The target is the putative catalytic core domain-containing NTP pyrophosphohydrolase MazG from Actinomycetes: MTDDSTWETVERLKQWLDDNDGLALEMAPVMRLLKLQEEIGEAAQATMGALGANPRKGKSHTWEDAEAEVCDVILSGMVLLATLTPHAAKRFEERLGIIAERSLVANP

The starting design is a 78-residue minibinder: GRMKKKVRKLFAKLRKHFTTPKEQKVLQEVAEEALEMVEDPDTTLGKIPYNVYRKLAKAPPEKWEIAAKIILEIIAEQ

The predicted pose of the binder on its target:
């Protein structure tokens, strides 16, 4: 459940990035897609650290660290969507509705 | 291993399009950094393509679309 103030804040963050990245706007869609991929890598690292799966470092992270990285993944995806369309909130709601119908109503 | 092969493939493709001496110097510097990242055990998924594309911002603008296409093709070859 994402309210309008969340998407309004995301739109302001996207505009701030456009104004302060130091990069040409033409690079923004690909840059923000590649940033999302980087954030997924950070989330994987934090998850491995919370599981104690790093043989050199052991338990280097907490599940709270992994949670924070997942938030960064979500935010990066929202910023990318806002870069691709001025209607990001609407596009996300439409997509969410399709997925929810498919999973929660048609296949309960 | 697999990441190093993808980085070598990436730069082999980029070299075909970055042909002036200035472009070749930019590309060499970016390639050296990417290979250092491959050898760093703390390098996470996605860090290399992000940093490569970001540093190509110093290249002429007409090369950004070409570089983006090549990077995305290699990522999609999973």
């Amino acid at each position: 459940m994402t309210d309008d103030s969340t998407w309004e804040t995301v739109e302001r963050l996207k505009q701030w990035l456009d104004d302060n990245d130091g990069l040409a706007l033409e690079m923004a869609p690909v840059m923000r897609l590649l940033k999302l991929q980087e954030e997924i890598g950070e989330a994987a690292q934090a998850t491995m650290g919370a599981l104690g799966a790093n043989p050199r470092k052991g338990k280097s992270h907490t599940w709270e660290d992994a949670e924070a990285e997942v938030c960064d993944v979500i935010l990066s995806g929202m910023v990318l969507l806002a870069t691709l369309t001025p209607h990001a909130a609407k596009r996300f709601e439409e997509r969410l509705g399709i997925i929810a119908e498919r999973s929660l109503v048609a296949n309960p | 291993g697999r990441m190093k092969k993808k980085v070598r493939k990436l730069f082999a493709k980029l070299r075909k399009h970055f042909t002036t001496p200035k472009e070749q110097k930019v590309l060499q510097e970016v390639a050296e950094e990417a290979l250092e990242m491959v050898e760093d055990p703390d390098t996470t998924l996605g860090k290399i393509p992000y940093n490569v594309y970001r540093k190509l911002a110093k290249a002429p603008p007409e090369k950004w679309e070409i570089a983006a296409k090549i990077i995305l093709e290699i990522i999609a070859e999973q």

The target site is a helical surface with a hydrophobic patch (M27, V30, M31, L34), an acidic stretch (E38, E42) and a nearby basic loop (R56, K57). The binder covers the patch with helices 3 and 4, while its loop residue D42 pairs with target K57. All structures and binding outcomes here are computed, not measured. Each step mutates the template, meaning the best design so far, and mutations always refer to the binder.

## Step 1: positions 53 and 75

Q: If I introduce Y53R and I75L, does predicted binding go down?

A: Yes, it drops sharply. In the template, Y53 lies across the hydrophobic patch and I75 meets target Q37. The variant cannot be placed reliably. Burying a charged arginine is a plausible cause, though I75L may contribute.

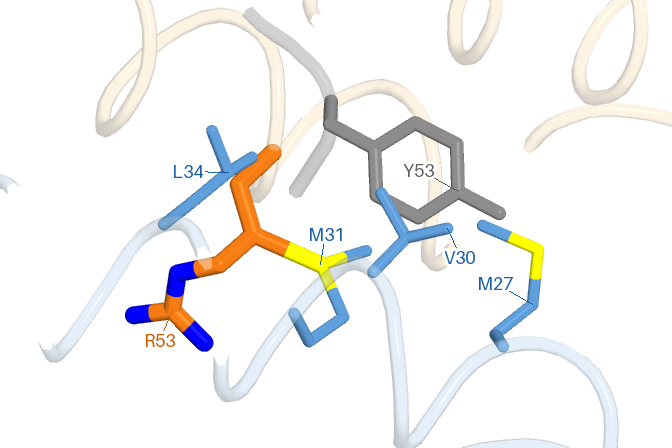
Y53R beside target M27, V30, M31 and L34, with the old side chain gray, the new one orange and target residues blue. Here and below, any dashes link polar atoms that lie close in one sampled model; only those that persist from model to model count as bonds in the text.

## Step 2: positions 50 and 64

Q: How does the Y50Q, W64M variant stack up against the template on predicted binding?

A: Behind it. Binder Y50 rests against target M31, L34 and K35, and binder W64 against target A24 and M27. Removing both rings probably costs packing surface, but the variant's placement is uncertain.

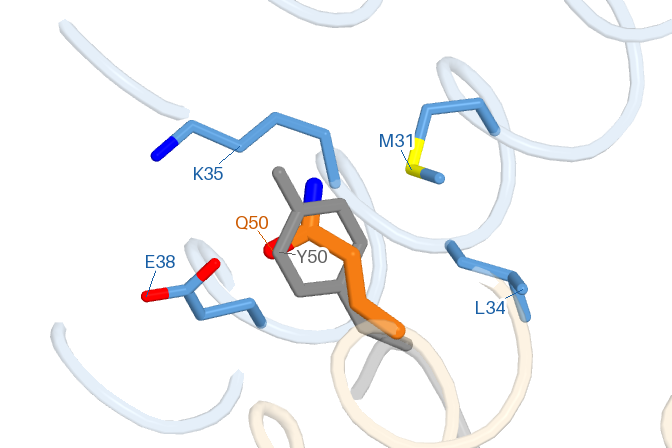
Y50Q with target M31, L34, K35 and E38.

## Step 3: positions 53 and 60

Q: Plainly, do Y53F and P60V help or harm predicted binding?

A: They help, and both enter the template. F53 covers the same patch as tyrosine, perhaps more comfortably without a polar hydroxyl. Loop position 60 makes no lasting target contact, but its share is unknown. Binder R54 trades packing against target M31 for a hydrogen bond to the target's D21 backbone, while binder Y50 and W64 lose some packing.

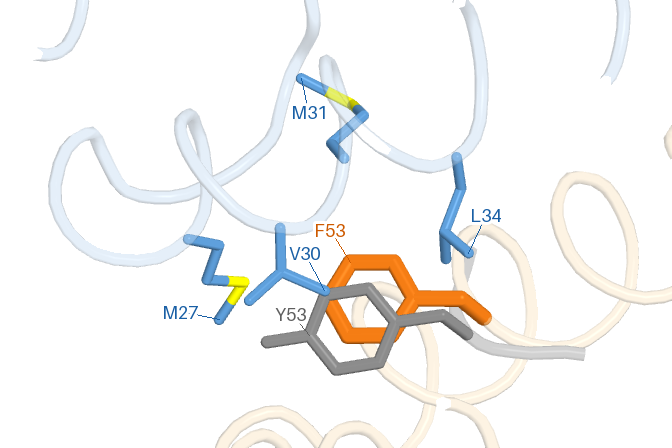
Y53F with target M27, V30, M31 and L34.

## Step 4: positions 47, 53 and 72

Q: So if I make K47H, F53I and L72M, does modelled binding fall?

A: Yes, steeply, and no dependable bound arrangement emerges. Binder K47 and L72 only graze the target, whereas F53 is central. Branched isoleucine may cover the patch less well than a flat ring.

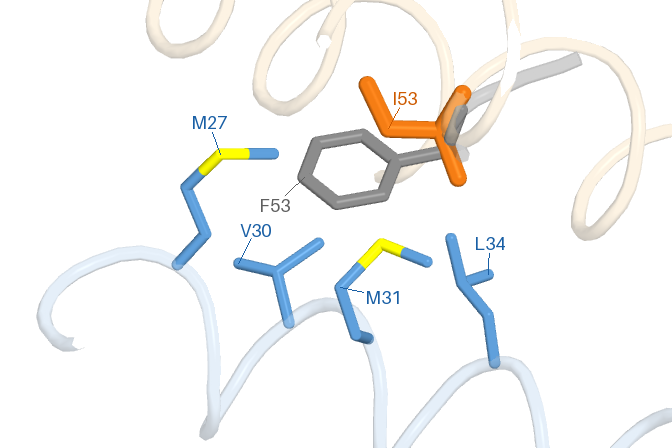
F53I with target M27, V30, M31 and L34.

## Step 5: positions 50, 53 and 72

Q: How does predicted binding with Y50H, F53R and L72Q compare with the template's?

A: It is far behind. Arginine again replaces the ring on the hydrophobic patch, which suggests charge is unwelcome there. With no trustworthy model of the complex, the three effects cannot be separated.

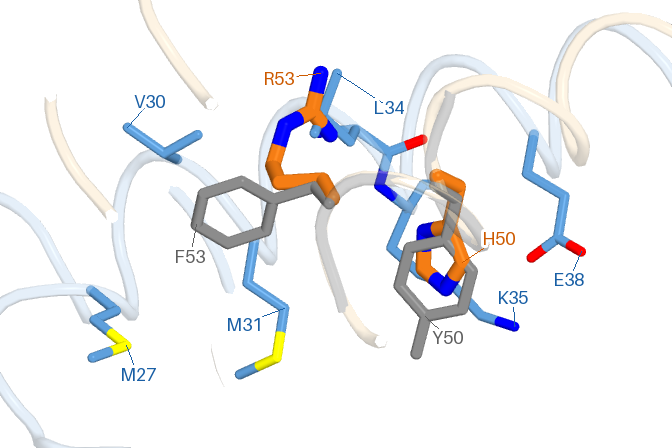
F53R and Y50H, laid onto the earlier design's pose, with target M27, V30, M31, L34, K35 and E38.

## Step 6: positions 47 and 72

Q: Are K47H and L72V expected to help binding or harm it?

A: Harm it. Binder K47 only brushes target E38, while histidine packs against it and hydrogen-bonds to target E42. However, valine loses L72's light touch on target V30, L33 and L34, and binder P41 leaves target R56. These losses may outweigh the new contacts.

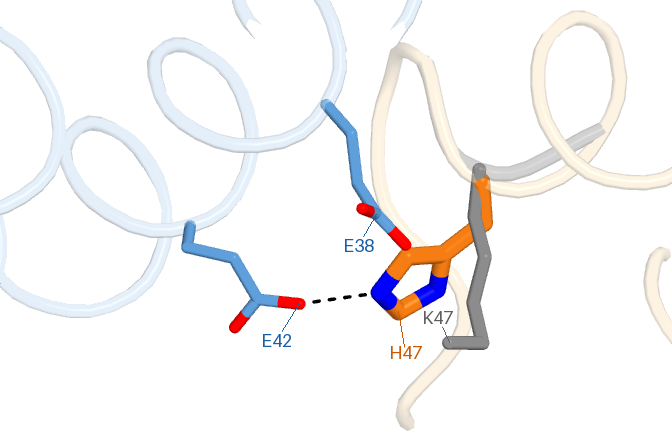
K47H with target E38 and E42.

## Step 7: positions 3 and 69

Q: If I introduce M3L and K69A, does computed binding weaken?

A: No, it holds steady, and the template stays. Neither position, in helices 1 and 4 respectively, engages the target before or after, which fits the result.

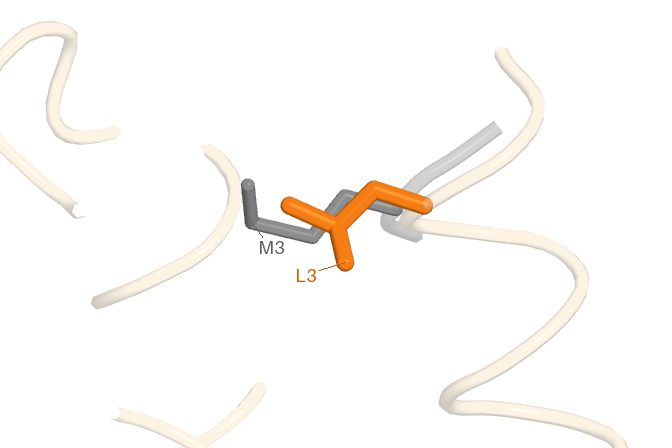
M3L, with no target residue close enough to draw.

## Step 8: positions 42 and 64

Q: Where does the D42Y, W64H variant stand on predicted binding?

A: Far behind the template. Binder D42 now forms salt bridges with target R56 and K57. Neutral tyrosine loses them, keeping only the backbone hydrogen bond to target Q45. Binder H64 still meets target E26 and M27, so the missing charge is the likelier cause.

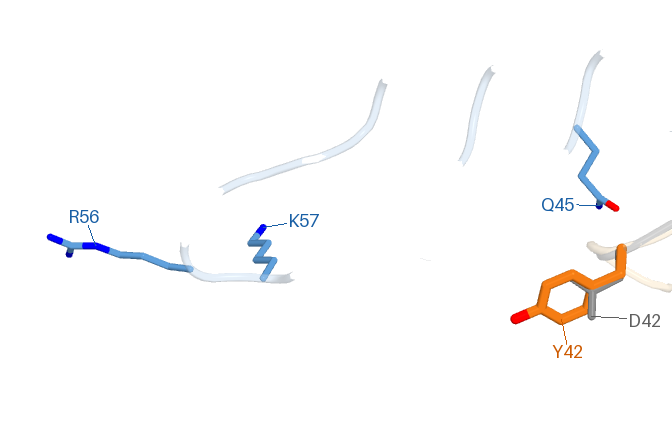
D42Y with target Q45, R56 and K57.

## Step 9: positions 45, 50 and 54

Q: Put simply, do L45F, Y50H and R54Y help or harm modelled binding?

A: They help, and all three are carried forward. Binder H50 retains packing against target L34 and K35, adds M31, and hydrogen-bonds to E38. Binder Y54 gives up arginine's bond to target D21 to lie against target L23 and M31. Both rings plausibly suit the patch's rim. F45 has no stable target contact, though no mutation is tested alone.

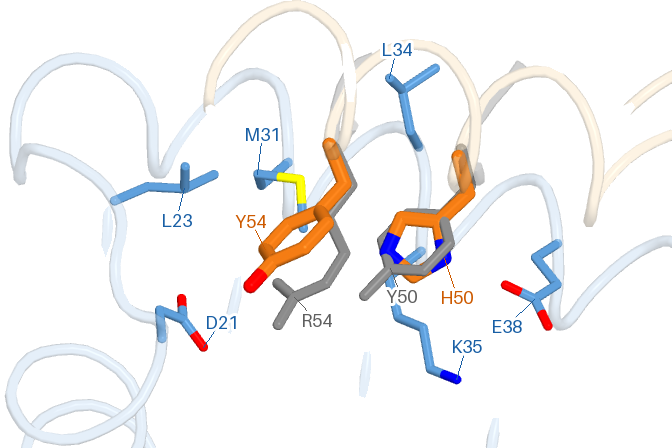
Y50H and R54Y with target D21, L23, M31, L34, K35 and E38.

## Step 10: positions 44, 46 and 58

Q: With T44S, G46K and K58T, does predicted binding go down?

A: Yes, it drops. Serine loses T44's packing against target G41 and Q45 and its hydrogen bond to E42. Threonine loses K58's bond to the target's G22 backbone and only skims L23. Binder K46 reaches target G41, E42 and Q45, apparently without making up the difference.

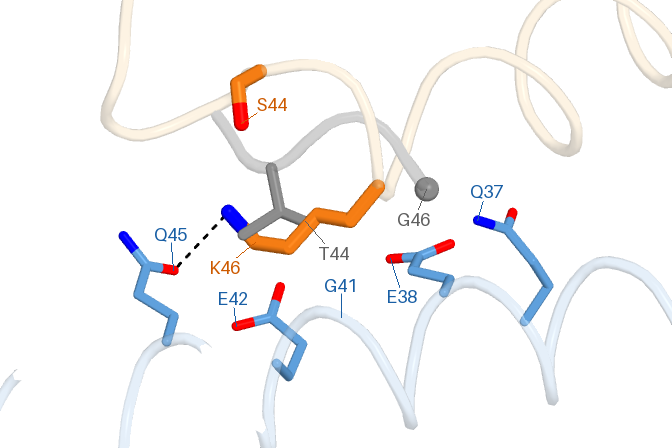
G46K and T44S with target Q37, E38, G41, E42 and Q45.

## Step 11: positions 38 and 51

Q: How does the V38A, N51R variant fare against the template on computed binding?

A: It comes out ahead and becomes the template. Neither position has a steady target contact before or after, so direct contacts do not explain the gain. Binder D42 picks up a salt bridge to target R56 in this comparison, possibly an indirect effect.

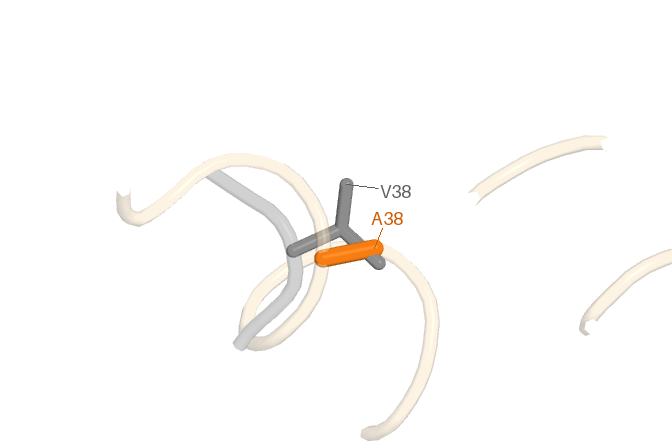
V38A, with no target residue near enough to show.

## Step 12: positions 50 and 59

Q: Do H50K and A59K help or harm predicted binding?

A: Neither, really, so they are not kept. Binder K50 preserves histidine's packing and forms a salt bridge with target E38, but sits near the target's positive K35. Attraction and repulsion may cancel. Position 59 stays off the interface.

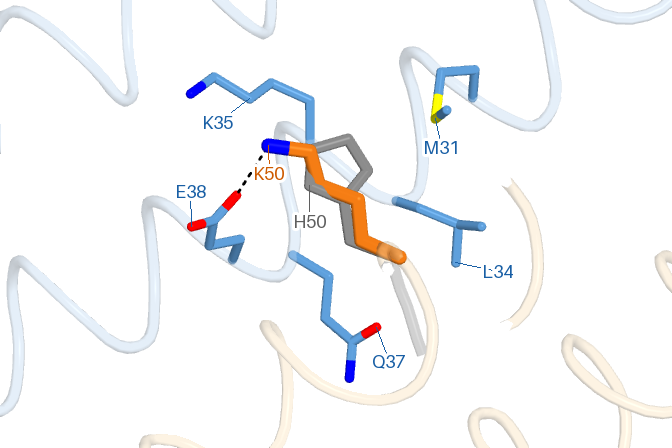
H50K with target M31, L34, K35, Q37 and E38.

## Step 13: positions 42 and 57

Q: If I make D42N and A57T, is binding expected to drop?

A: Yes, by a lot. Asparagine hydrogen-bonds to target K57 but loses the salt bridges and the backbone bond to target Q45. Binder T57 gains packing against target M27. Since asparagine is about the size of aspartate, lost charge is again the main suspect.

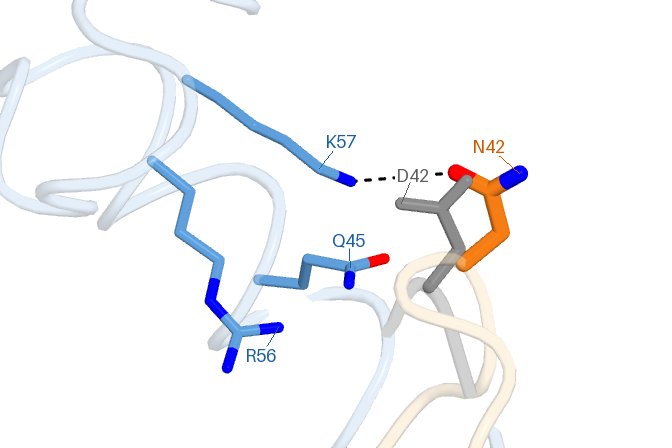
D42N with target Q45, R56 and K57.

## Step 14: positions 53 and 58

Q: How does the F53W, K58G variant stack up on predicted binding?

A: Far behind the template. Tryptophan covers the patch and reaches target L23, but binder H50 loses target M31 and binder I71 loses target L34. The larger ring may crowd its neighbours. Glycine also gives up most of K58's contact with target L23 and may loosen helix 3.

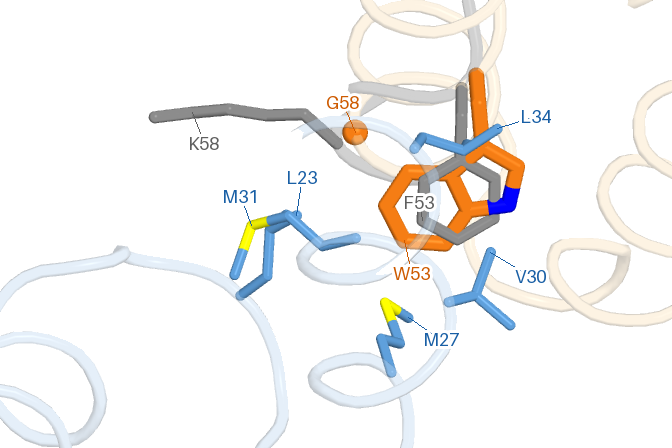
F53W and K58G with target L23, M27, V30, M31 and L34.

## Step 15: positions 50, 74 and 75

Q: Plainly, do H50Y, I74E and I75V help or harm computed binding?

A: They harm it. Tyrosine keeps histidine's packing but lacks its hydrogen bond to target E38, a plausible cost. Binder Y54 also leaves target M31, although new contacts appear elsewhere. Binder V75 still meets target Q37, and position 74 remains out of steady contact.

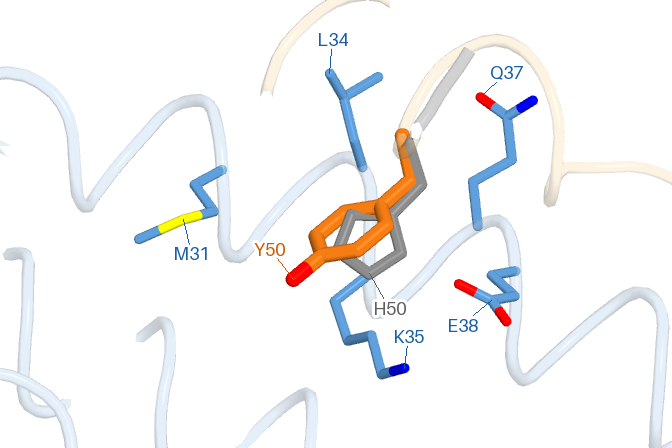
H50Y with target M31, L34, K35, Q37 and E38.

## Step 16: positions 42 and 72

Q: So with D42E and L72P, does modelled binding decline?

A: Yes, sharply. Glutamate keeps the charge yet loses the salt bridges and only grazes target Q45, suggesting that length matters too. However, proline may distort helix 4, where binder I71 loses target L34, so either mutation could be responsible.

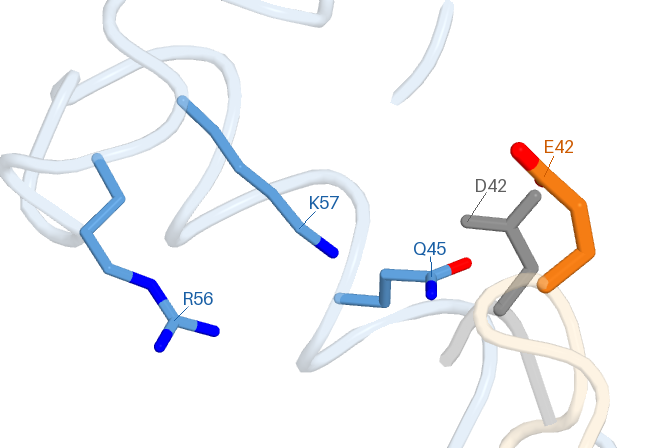
D42E with target Q45, R56 and K57.

## Step 17: positions 42 and 68

Q: Where do D42S and A68L leave predicted binding relative to the template?

A: Far behind, with a placement too uncertain to read. Serine cannot form aspartate's salt bridges, and leucine may be too bulky where binder A68 sits against target V30.

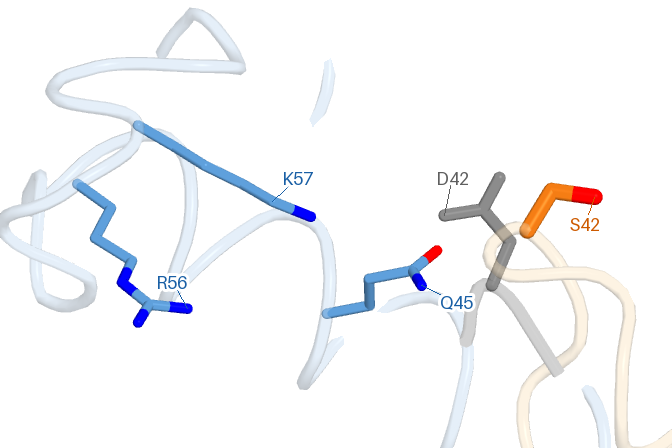
D42S with target Q45, R56 and K57.

## Step 18: positions 53, 54 and 58

Q: Are F53V, Y54I and K58A predicted to help or harm binding?

A: They harm it greatly. Binder V53 no longer reaches target M27 or V30, binder positions 54 and 58 release target L23, and binder I71 loses target L34. The smaller side chains probably leave the patch poorly covered.

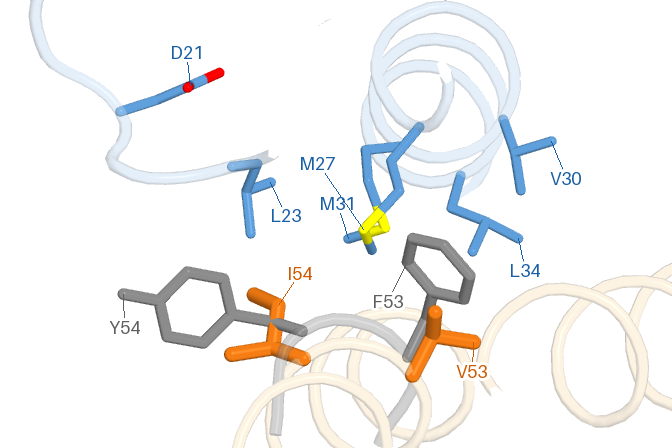
F53V and Y54I with target D21, L23, M27, V30, M31 and L34.

## The design and its target

The overall best is the template from step 11, predicted to bind far better than the start. It carries V38A, L45F, Y50H, N51R, Y53F, R54Y and P60V.

Its sequence is: GRMKKKVRKLFAKLRKHFTTPKEQKVLQEVAEEALEMAEDPDTTFGKIPHRVFYKLAKAVPEKWEIAAKIILEIIAEQ

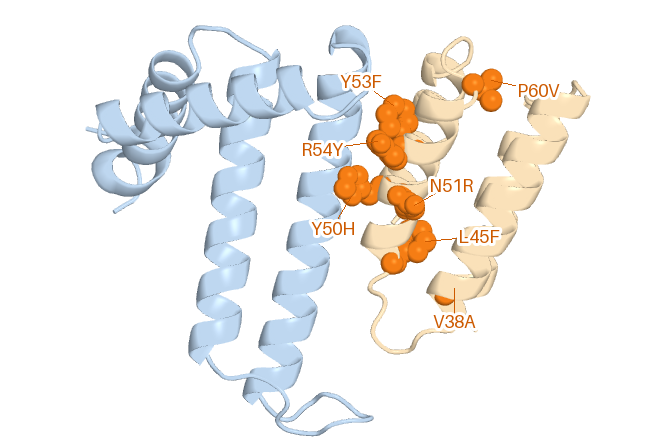
The whole final complex, with the target pale blue, the binder pale orange and side chains that differ from the start as orange spheres.

Because mutations come in groups, preferences at single positions are inferences. The predictions favor phenylalanine at binder position 53, spread over target M27, V30, M31 and L34. Around it, they favor tyrosine at 54 and a side chain at 50 that both packs and bonds to target E38, as histidine or lysine does. Binder W64, A68 and I71 complete the hydrophobic face, with K58 against target L23. At the polar end, they favor aspartate at 42, paired with target R56 and K57, supported by binder T44 against target G41 and Q45 and binder K47 beside target E42.

Designs fare worse in the predictions when binder position 53 becomes charged, aliphatic or bulkier, when 42 loses its charge or grows longer, or when proline or glycine is introduced into the contacting helices.